Designing an antibody Fv against a DUF695 domain-containing protein

Target, a DUF695 domain-containing protein from Pseudomonadota: MTTRAEALGRIVRTWKDEQRILWSYVPELPSQPARDATPWLTILRWEYDGSAHEGMPTAEANQHMLMLEAALGKIERPEFCVEAYRRIGAGIREFYFYIADRDKFLDEFNNCLAEDPRYPITLKFYKDEEWSELRDLISDFKDVT

Starting Fv, with VH and VL each numbered sequentially: VH: QVQLQESGPGLVKPSETLSLTCTVSGFDASDDSWHWVRQAPGKGLEWLGVITSRGIIHYNTPFTSRLTISVDTSKNQFSLKLSSVTAADTAVYYCARHGIRRHAHWGQGTLVTVSS VL: EIVLTQSPDFQSVTPKEKVTITCRASQSLDGSLHWYQQKPDQSPKLLIKHARTSVSGIPSRFSGSGSGTDFTLTINSLEAEDAATYYCQQSEQRPNTFGQGTKLEIK

In silico complex, binder last:
């Protein structure tokens, strides 16, 4: 199961305290109608113990993250839930996506995870009708690697 | 309510380093981008640089060798240092915050005069 | 670097008139163009974001339009308090840049 960011994306590396952070993002905005349909920036954050692997997850944590990614892939679709970018490193895994409706997203998200283990994640929602978070990231990374 | 306050010396001698701090009060600024902008007397706005919550720093091209921007998230402060100043660096300096909520907050500005 | 060129540099206007200020970008922008108002001795204030999107608390007489390389700020029925300098700014790429400014004065 491959997200839009992994299939079509650009990868950038940055460093925090000499620990590598990998960013994966699609360097183009979707069309105006697609942006209008998905006005809520949604940030999914997973904090993990990276001390043993220079900020990267253990094999076990990574396996659970892949299960979460598979669930997210089932709800990703145009005009409902579109991944903008993701990062991993320095003890943090994050996914950034835009959604149409918070309540409908939560319903589908919880249904997709109904038989999964409980993941150590948090969600935050921000109104971002202009997709400014992705615009700013593209601008920031234009001249990096 | 988020408020930004610039602080630093109002007078700096030529060839020395101009140093300013912007202190944020109100909400947590961890997910915002932080900009420095200046305005020479009677002139337009000049963008100096940005530091994002993700640690990406950009400087405007003329300043890449002289400008340093940093942030201390534990104190909700970010700083500007501009080395080797001349009279051309006399300006009002503003800090500004752009958040993911598209909240454009500007400090009141502080005049820095470069003079012997 | 994206250069923004405003027109006119200066305009003396009568209250109640419609005013337009233009901003031309040296490269096409995907809507990341913003308008600021600055009154004497004040910080800039955001009027319009992303070319045409209203900002809360800004009078409805201010509007923005345009795409690509050509953008316009319109003030419908100018009021005396609108005497200020107006700047466009792009955030499409770093370094972000401002136009040179347009000063409006009341006759």
């Amino acid at each position: 199961m491959t997200t839009r960011a992994e299939a079509l994306g650009r990868i950038v590396r940055t460093w925090k305290d000499e620990q590598r952070i990998l960013w994966s993002y699609v360097p183009e905005l979707p069309s105006q109608p697609a942006r209008d349909a998905t006005p809520w920036l949604t940030i999914l954050r997973w904090e993990y113990d990276g001390s043993a692997h220079e900020g990267m997850p253990t094999a076990e944590a990574n396996q659970h993250m892949l299960m979460l990614e598979a669930a997210l892939g089932k709800i990703e679709r145009p005009e409902f839930c579109v991944e903008a970018y993701r990062r991993i490193g320095a003890g943090i895994r994050e996914f950034y996506f835009y959604i149409a409706d918070r309540d409908k997203f939560l319903d589908e998200f919880n249904n997709c995870l109904a038989e999964d283990p409980r993941y150590p994640i948090t969600l935050k929602f921000y109104k971002d009708e202009e997709w400014s978070e992705l615009r700013d990231l593209i601008s920031d990374f234009k001249d990096v690697t | 309510q988020v408020q930004l306050q610039e602080s630093g010396p109002g007078l700096v001698k030529p060839s020395e380093t101009l140093s300013l701090t912007c202190t944020v009060s109100g909400f947590d600024a961890s997910d915002d981008s932080w900009h420095w902008v200046r305005q020479a007397p009677g002139k337009g706005l000049e963008w100096l640089g940005v530091i994002t919550s993700r640690g990406i720093i950009h400087y405007n091209t003329p300043f890449t060798s002289r400008l340093t921007i940093s942030v201390d998230t534990s104190k909700n402060q970010f700083s500007l240092k501009l080395s080797s100043v001349t009279a051309a660096d006399t300006a009002v300096y503003y800090c500004a915050r752009h958040g993911i909520r598209r909240h454009a907050h500007w400090g009141q500005g502080t005049l820095v005069t470069v003079s012997s | 670097e994206i250069v923004l060129t405003q027109s006119p540099d200066f305009q003396s206007v009568t209250p109640k008139e419609k005013v337009t200020i233009t901003c031309r970008a040296s490269q096409s922008l995907d809507g990341s163009l913003h308008w600021y108002q600055q009154k004497p001795d004040q910080s800039p204030k955001l009027l319009i974001k992303h070319a045409r999107t209203s900002v809360s608390g800004i009078p409805s007489r201010f509007s923005g339009s345009g795409s690509g390389t050509d953008f316009t700020l319109t003030i419908n029925s100018l009021e005396a308090e609108d005497a200020a300098t107006y700047y466009c700014q792009q955030s499409e790429q770093r370094p972000n840049t401002f136009g040179q400014g347009t000063k409006l004065e009341i006759k």

The structures here are computed rather than measured, so every effect on binding drawn from them is a prediction.

1. What does VH I100→F / VL D30→M / VL S32→Y do to the starting design, our first parent? Prediction: affinity decreases, and the parent stays. VH F100 adds packing against target L41, I43 and Y126, and VL Y32 settles against target L29, E130, S132 and R135. However, hydrogen bonds from VL D30's backbone to target R135 and from VH R54 to target Y85 disappear. More packing need not mean a better design.

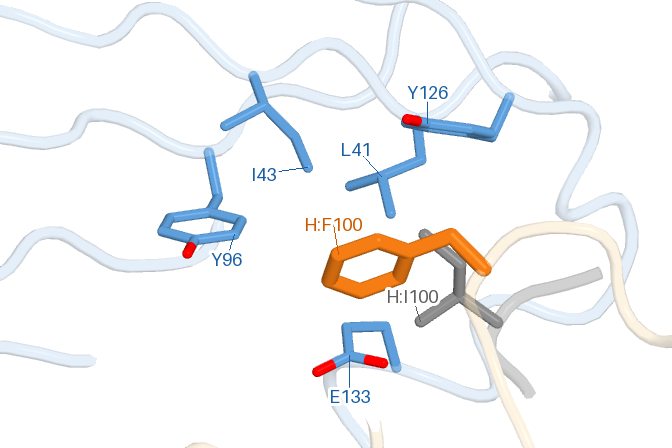
VH I100→F near target L41, I43 and Y126, with the old side chain gray, the new one orange and target residues blue. The close-ups each come from a single predicted structure, whose polar contacts are dashed; the text counts only contacts that most of the models share.

2. How does VH D31→K / VL R52→L / VL E92→D fare? Prediction: affinity decreases. VH K31 only grazes target I43 and Y126, VL L52 loses a faint contact with target Q32, and VL D92 still brushes target S139. These marginal contacts do not explain the result.

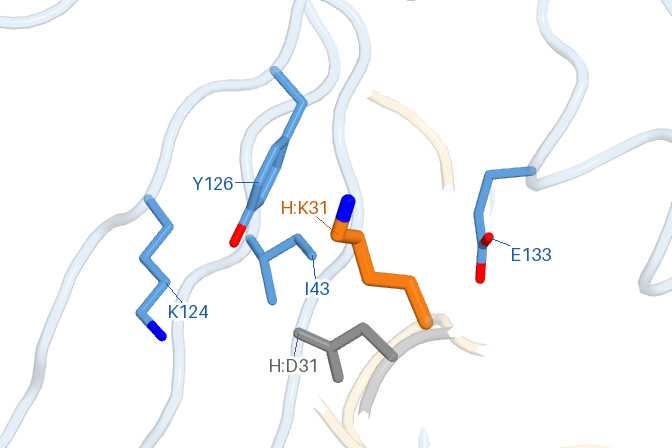
VH D31→K beside target I43, K124 and Y126.

3. What follows from VH R54→H / VL D30→E / VL S91→V? Prediction: a decrease in affinity. VH H54 rests against target W23, Y85, L137 and F141 but lacks arginine's bonds to Y85 and E133. VL E30 also drops the backbone hydrogen bond to target R135. The polar losses may matter collectively.

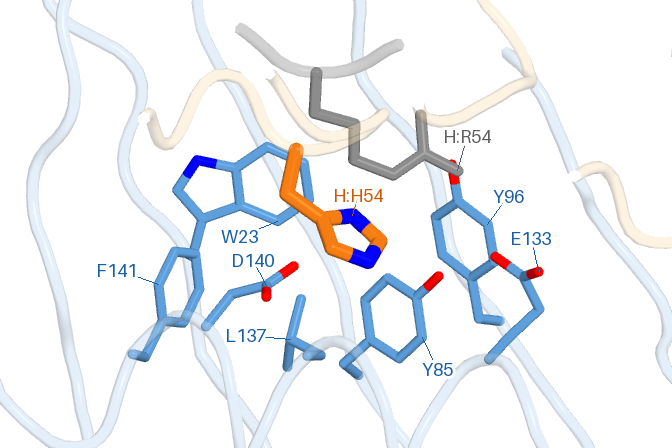
VH R54→H among target W23, Y85, E133 and F141.

4. What happens with VH T52→R / VH R101→Y / VL D30→P? Prediction: affinity decreases sharply. In the parent, these positions touch target D140, Y126 and R135, respectively. Proline restricts the backbone and could disturb the hydrogen bond to R135, but the variant cannot be placed reliably, so its contacts are unknown.

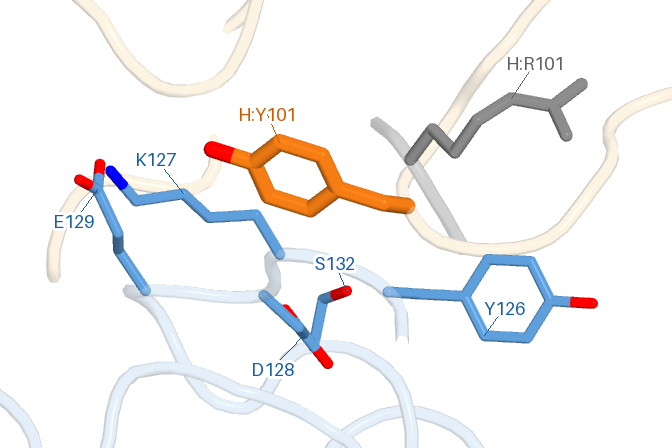
VH R101→Y near target Y126, K127 and D128.

5. Does VH R54→W / VL T53→N / VL R94→T help or hurt? Prediction: affinity decreases greatly. The mutations remove arginines that pair with target E133 and D140, along with a threonine that hydrogen-bonds to target E130. Shedding positive charge against an acidic surface is a plausible cause, though no dependable binding geometry emerges to check it.

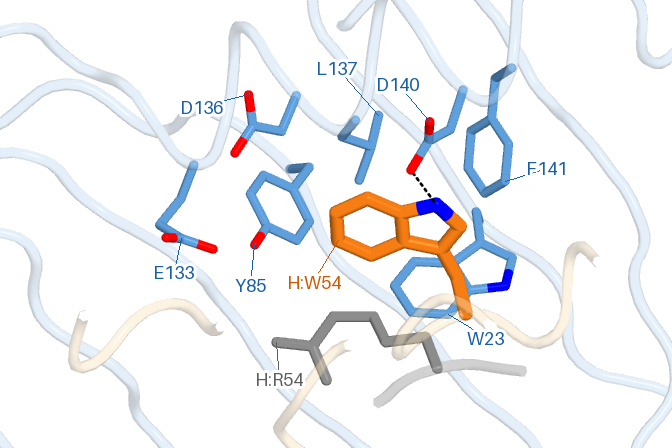
VH R54→W near target W23, E133 and D140.

6. What is the effect of VH G99→D / VH R102→H? Prediction: affinity decreases. Neither original residue steadily touches the target. VH H102 gains contact with target S132 and a hydrogen bond to D136, while VH D99 finds no partner. The contacts offer no explanation, although a more negative CDR-H3 may suit this acidic region poorly.

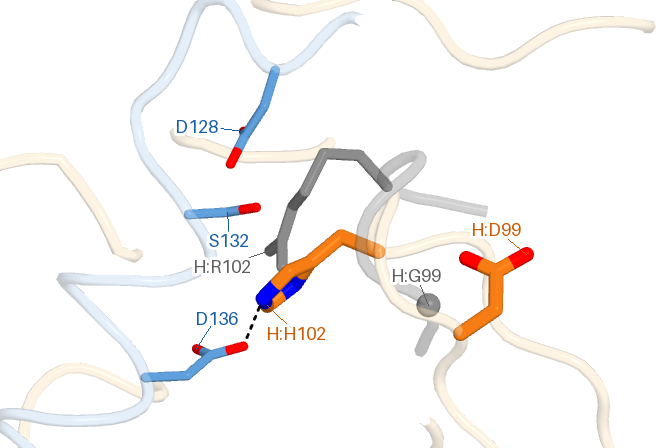
VH G99→D / VH R102→H with target D128, S132 and D136.

7. Where does VH R54→F / VH I100→F / VH R102→K lead? Prediction: to a large decrease in affinity. The parent meets target E133 through both VH R54 and VH I100, and phenylalanine cannot reproduce the arginine's salt bridge. The variant's placement is too uncertain to say more.

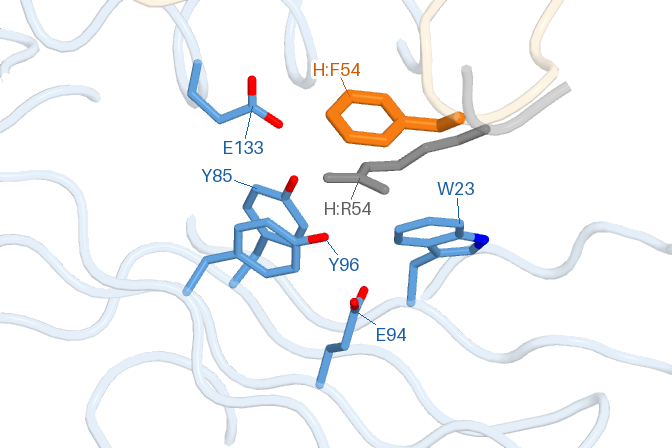
VH R54→F laid onto the parent's pose, near target W23, Y85 and E133.

8. How about VH R102→H / VL D30→E / VL G31→R? Prediction: affinity increases, and this variant becomes the parent. The longer VL E30 trades a backbone hydrogen bond for salt bridges with target R35 and R135. It lies near the like-charged target E130, but VL R31 pairs with that acid, as glycine could not. VH H102 makes no lasting contact. Charge matching in CDR-L1 probably helps, though no mutation is tested alone.

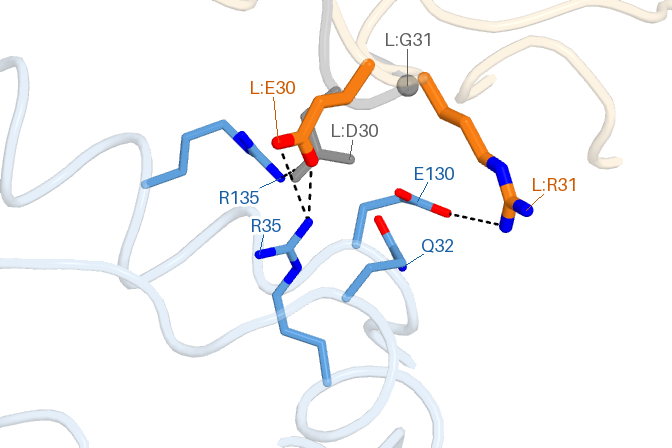
VL D30→E / VL G31→R with target R35, E130 and R135, the old binder laid onto the new pose.

9. What does VH S30→K / VH H58→M / VH I100→H do to this parent? Prediction: affinity decreases steeply. VH K30 brings positive charge close to target R45, and VH positions 52 and 58 lose their hydrogen bonds to target D140. VH H100 leaves target L41 and Y126 for S132 and D136. Repulsion and lost hydrophobic contact may both contribute.

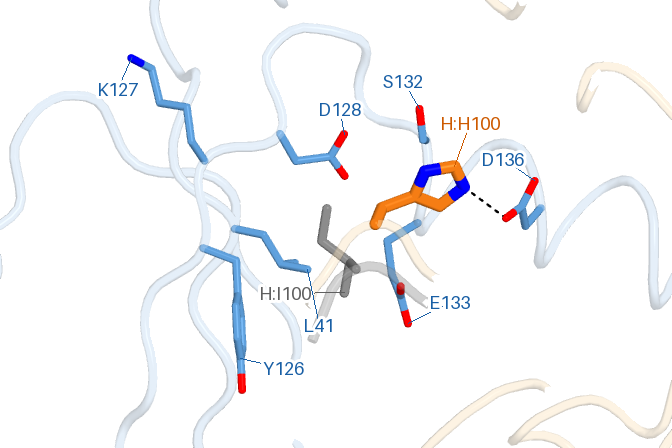
VH I100→H with target L41, Y126, S132 and D136.

10. How does VH R54→P / VH H58→T / VH I100→L compare? Prediction: affinity decreases. VH L100 keeps most of isoleucine's packing, and VH P54 still touches target W23 and F141. But the arginine's salt bridges to target E133 and D140 vanish, as do hydrogen bonds to D140 from VH positions 52 and 58. Releasing that acid from several sides is the likely cost.

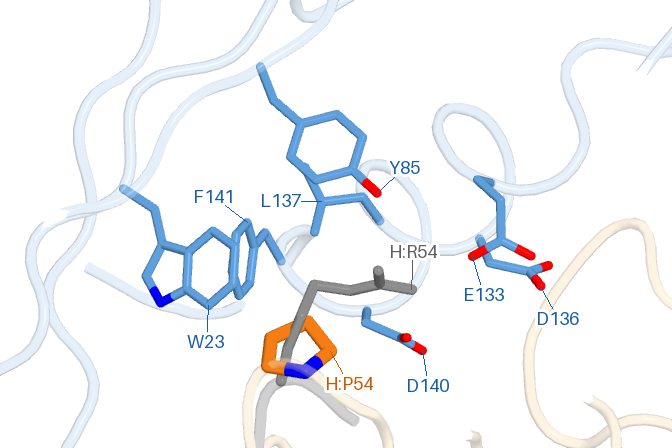
VH R54→P beside target W23, E133, D140 and F141.

11. What comes of VH S53→R / VH I56→V / VH H58→F? Prediction: an increase in affinity, making this the new parent. VH R53 forms a salt bridge with target E133 where serine had no partner. VH V56 preserves packing against target D140 and F141, and VH F58 replaces a hydrogen bond to D140 with packing. VH R101 also pairs with target D128. The added charge pairs plausibly drive the gain.

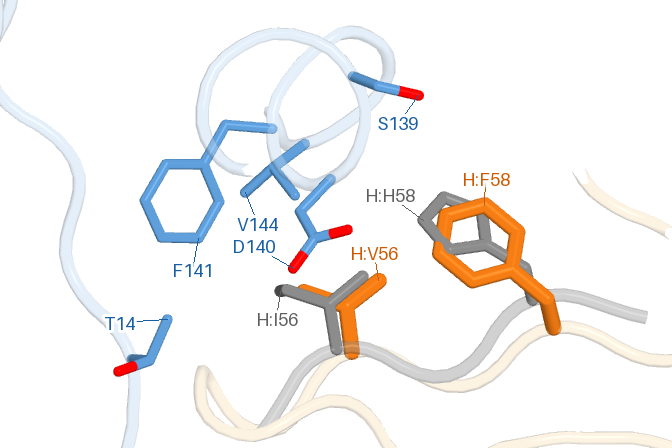
VH I56→V / VH H58→F near target D140 and F141.

12. What should we expect from VH A29→D / VH D32→P? Prediction: affinity increases, and both mutations are carried forward. Neither position previously held a steady contact, but VH D29 now forms a salt bridge with target K124. VH P32 stays off the target and may stiffen the loop. Meanwhile, target R135 loses its bridge to VL E30 and gains contacts with VL S91 and VL E92, so the benefit may be distributed.

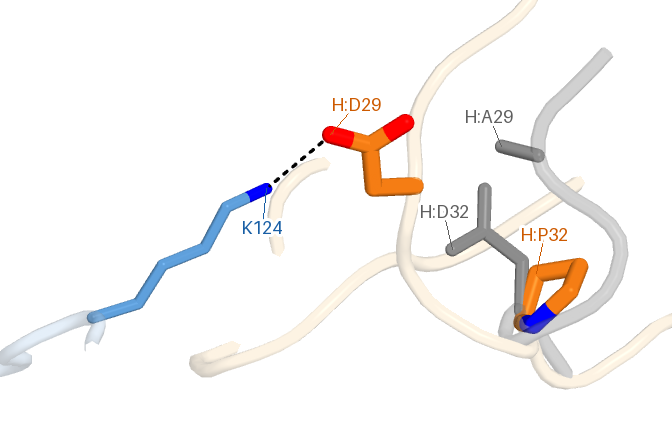
VH A29→D / VH D32→P with target K124, the old binder laid onto the new pose.

13. Which way does VH S30→L / VH R53→A / VH I100→Y move things? Prediction: affinity decreases substantially. VH A53 cannot keep arginine's salt bridge to target E133 or hydrogen bond to Y96. New packing, by VH L30 against target Y126 and VH Y100 against target E133, apparently fails to compensate.

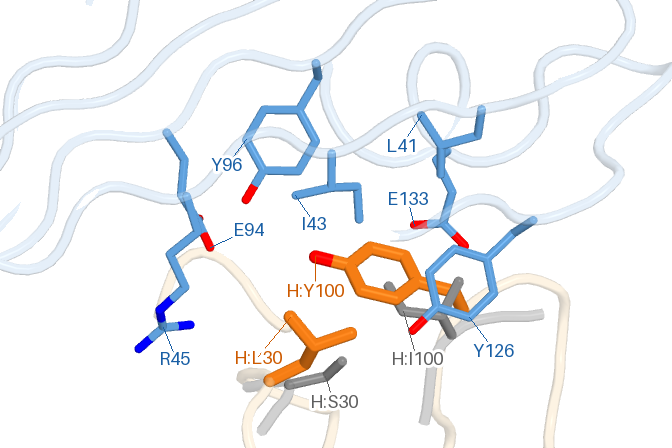
VH S30→L / VH I100→Y near target I43, Y126 and E133.

14. What results from VH R53→P / VH F58→V / VL S91→G? Prediction: a steep decrease in affinity. VH P53 gives up target Y96 and E133, the smaller VH V58 no longer reaches target D140, and VL G91 loses the backbone hydrogen bond to target R135. Any of these losses could contribute.

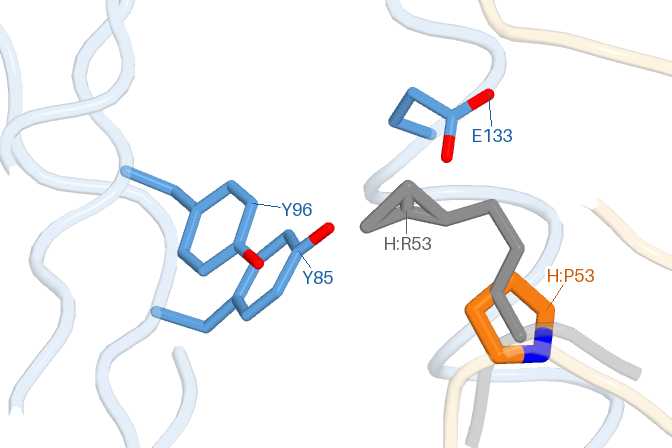
VH R53→P with target Y85, Y96 and E133.

15. How does VH R54→Q / VH R101→T / VL R94→K perform? Prediction: affinity is essentially unchanged, and the parent is kept. VH Q54 loses salt bridges to target E133 and D140 yet still lies against W23, L137 and F141. VH T101 loses bridges to target D128 and E130 but gains a backbone hydrogen bond to E133. VL K94 maintains the pairing with target D140. Some salt bridges therefore seem replaceable.

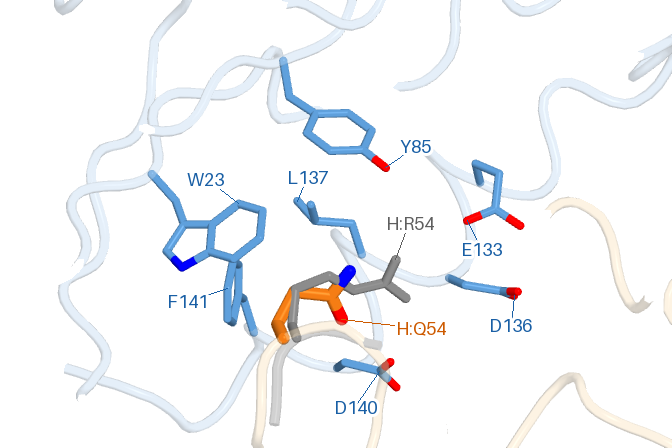
VH R54→Q among target W23, L137 and F141.

16. What changes with VH D31→Q / VH F58→R / VL H50→Y? Prediction: affinity decreases. VH Q31 forfeits a salt bridge to target R87, and VH R58 only skims target D140, where phenylalanine packed. VL Y50 gains packing against target E130, S132 and R135, but the binder shifts and VH D29 separates from target K124. The lost CDR-H1 charge pairs may outweigh that gain.

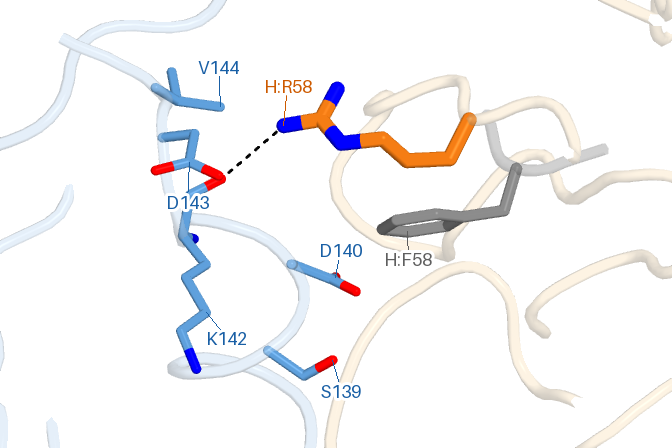
VH F58→R near target D140, K142 and V144.

17. What does VH R53→E / VL S91→R / VL R94→T bring? Prediction: affinity decreases sharply. VH E53 replaces a salt bridge with likely repulsion from target E133, D136 and D140. VL R91 loses the bond to target R135, and VL T94 lets go of target S139 and D140, so the charge reversal may be only part of the cause.

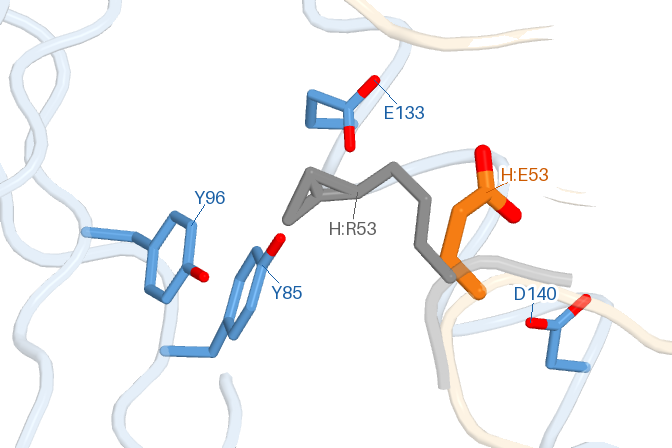
VH R53→E facing target Y96, E133 and D140.

The best design overall is variant 12, with predicted affinity far above the start. It carries VH A29→D / D32→P / S53→R / I56→V / H58→F / R102→H and VL D30→E / G31→R.

Final Fv: VH: QVQLQESGPGLVKPSETLSLTCTVSGFDDSDPSWHWVRQAPGKGLEWLGVITRRGVIFYNTPFTSRLTISVDTSKNQFSLKLSSVTAADTAVYYCARHGIRHHAHWGQGTLVTVSS VL: EIVLTQSPDFQSVTPKEKVTITCRASQSLERSLHWYQQKPDQSPKLLIKHARTSVSGIPSRFSGSGSGTDFTLTINSLEAEDAATYYCQQSEQRPNTFGQGTKLEIK

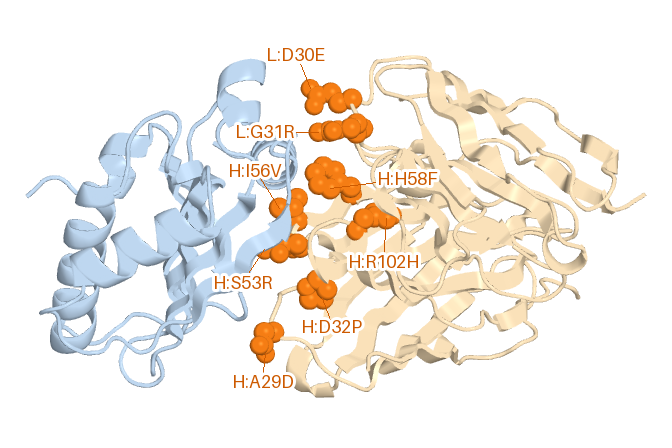
The final complex, with the target pale blue, the binder pale orange and side chains that differ from the start as orange spheres.

Against this target, the predictions favor positive charge facing the acidic stretch from D128 to D140. Arginine at VH 53, paired with target E133, has the most consistent support: every variant replacing it fares far worse, though always alongside other mutations. VL 94 suits arginine or lysine opposite target D140, and VL 31 suits arginine near target E129 and E130. Acids belong opposite the target's basic residues, with VH D29 at K124, VH D31 at R87, VL E30 at R35 and VL E92 at R135.

The favored packing puts arginine or glutamine at VH 54 against target W23, L137 and F141, isoleucine at VH 100 against target I43 and Y126, and VH T52, V56 and F58 around target D140. Judged from combined mutations, the predictions discourage aromatic residues at VH 54 or 100, proline at VH 53 or 54, an acid at VH 53, lysine at VH 30, threonine at VL 94, and extra packing bought at the expense of well-matched polar contacts.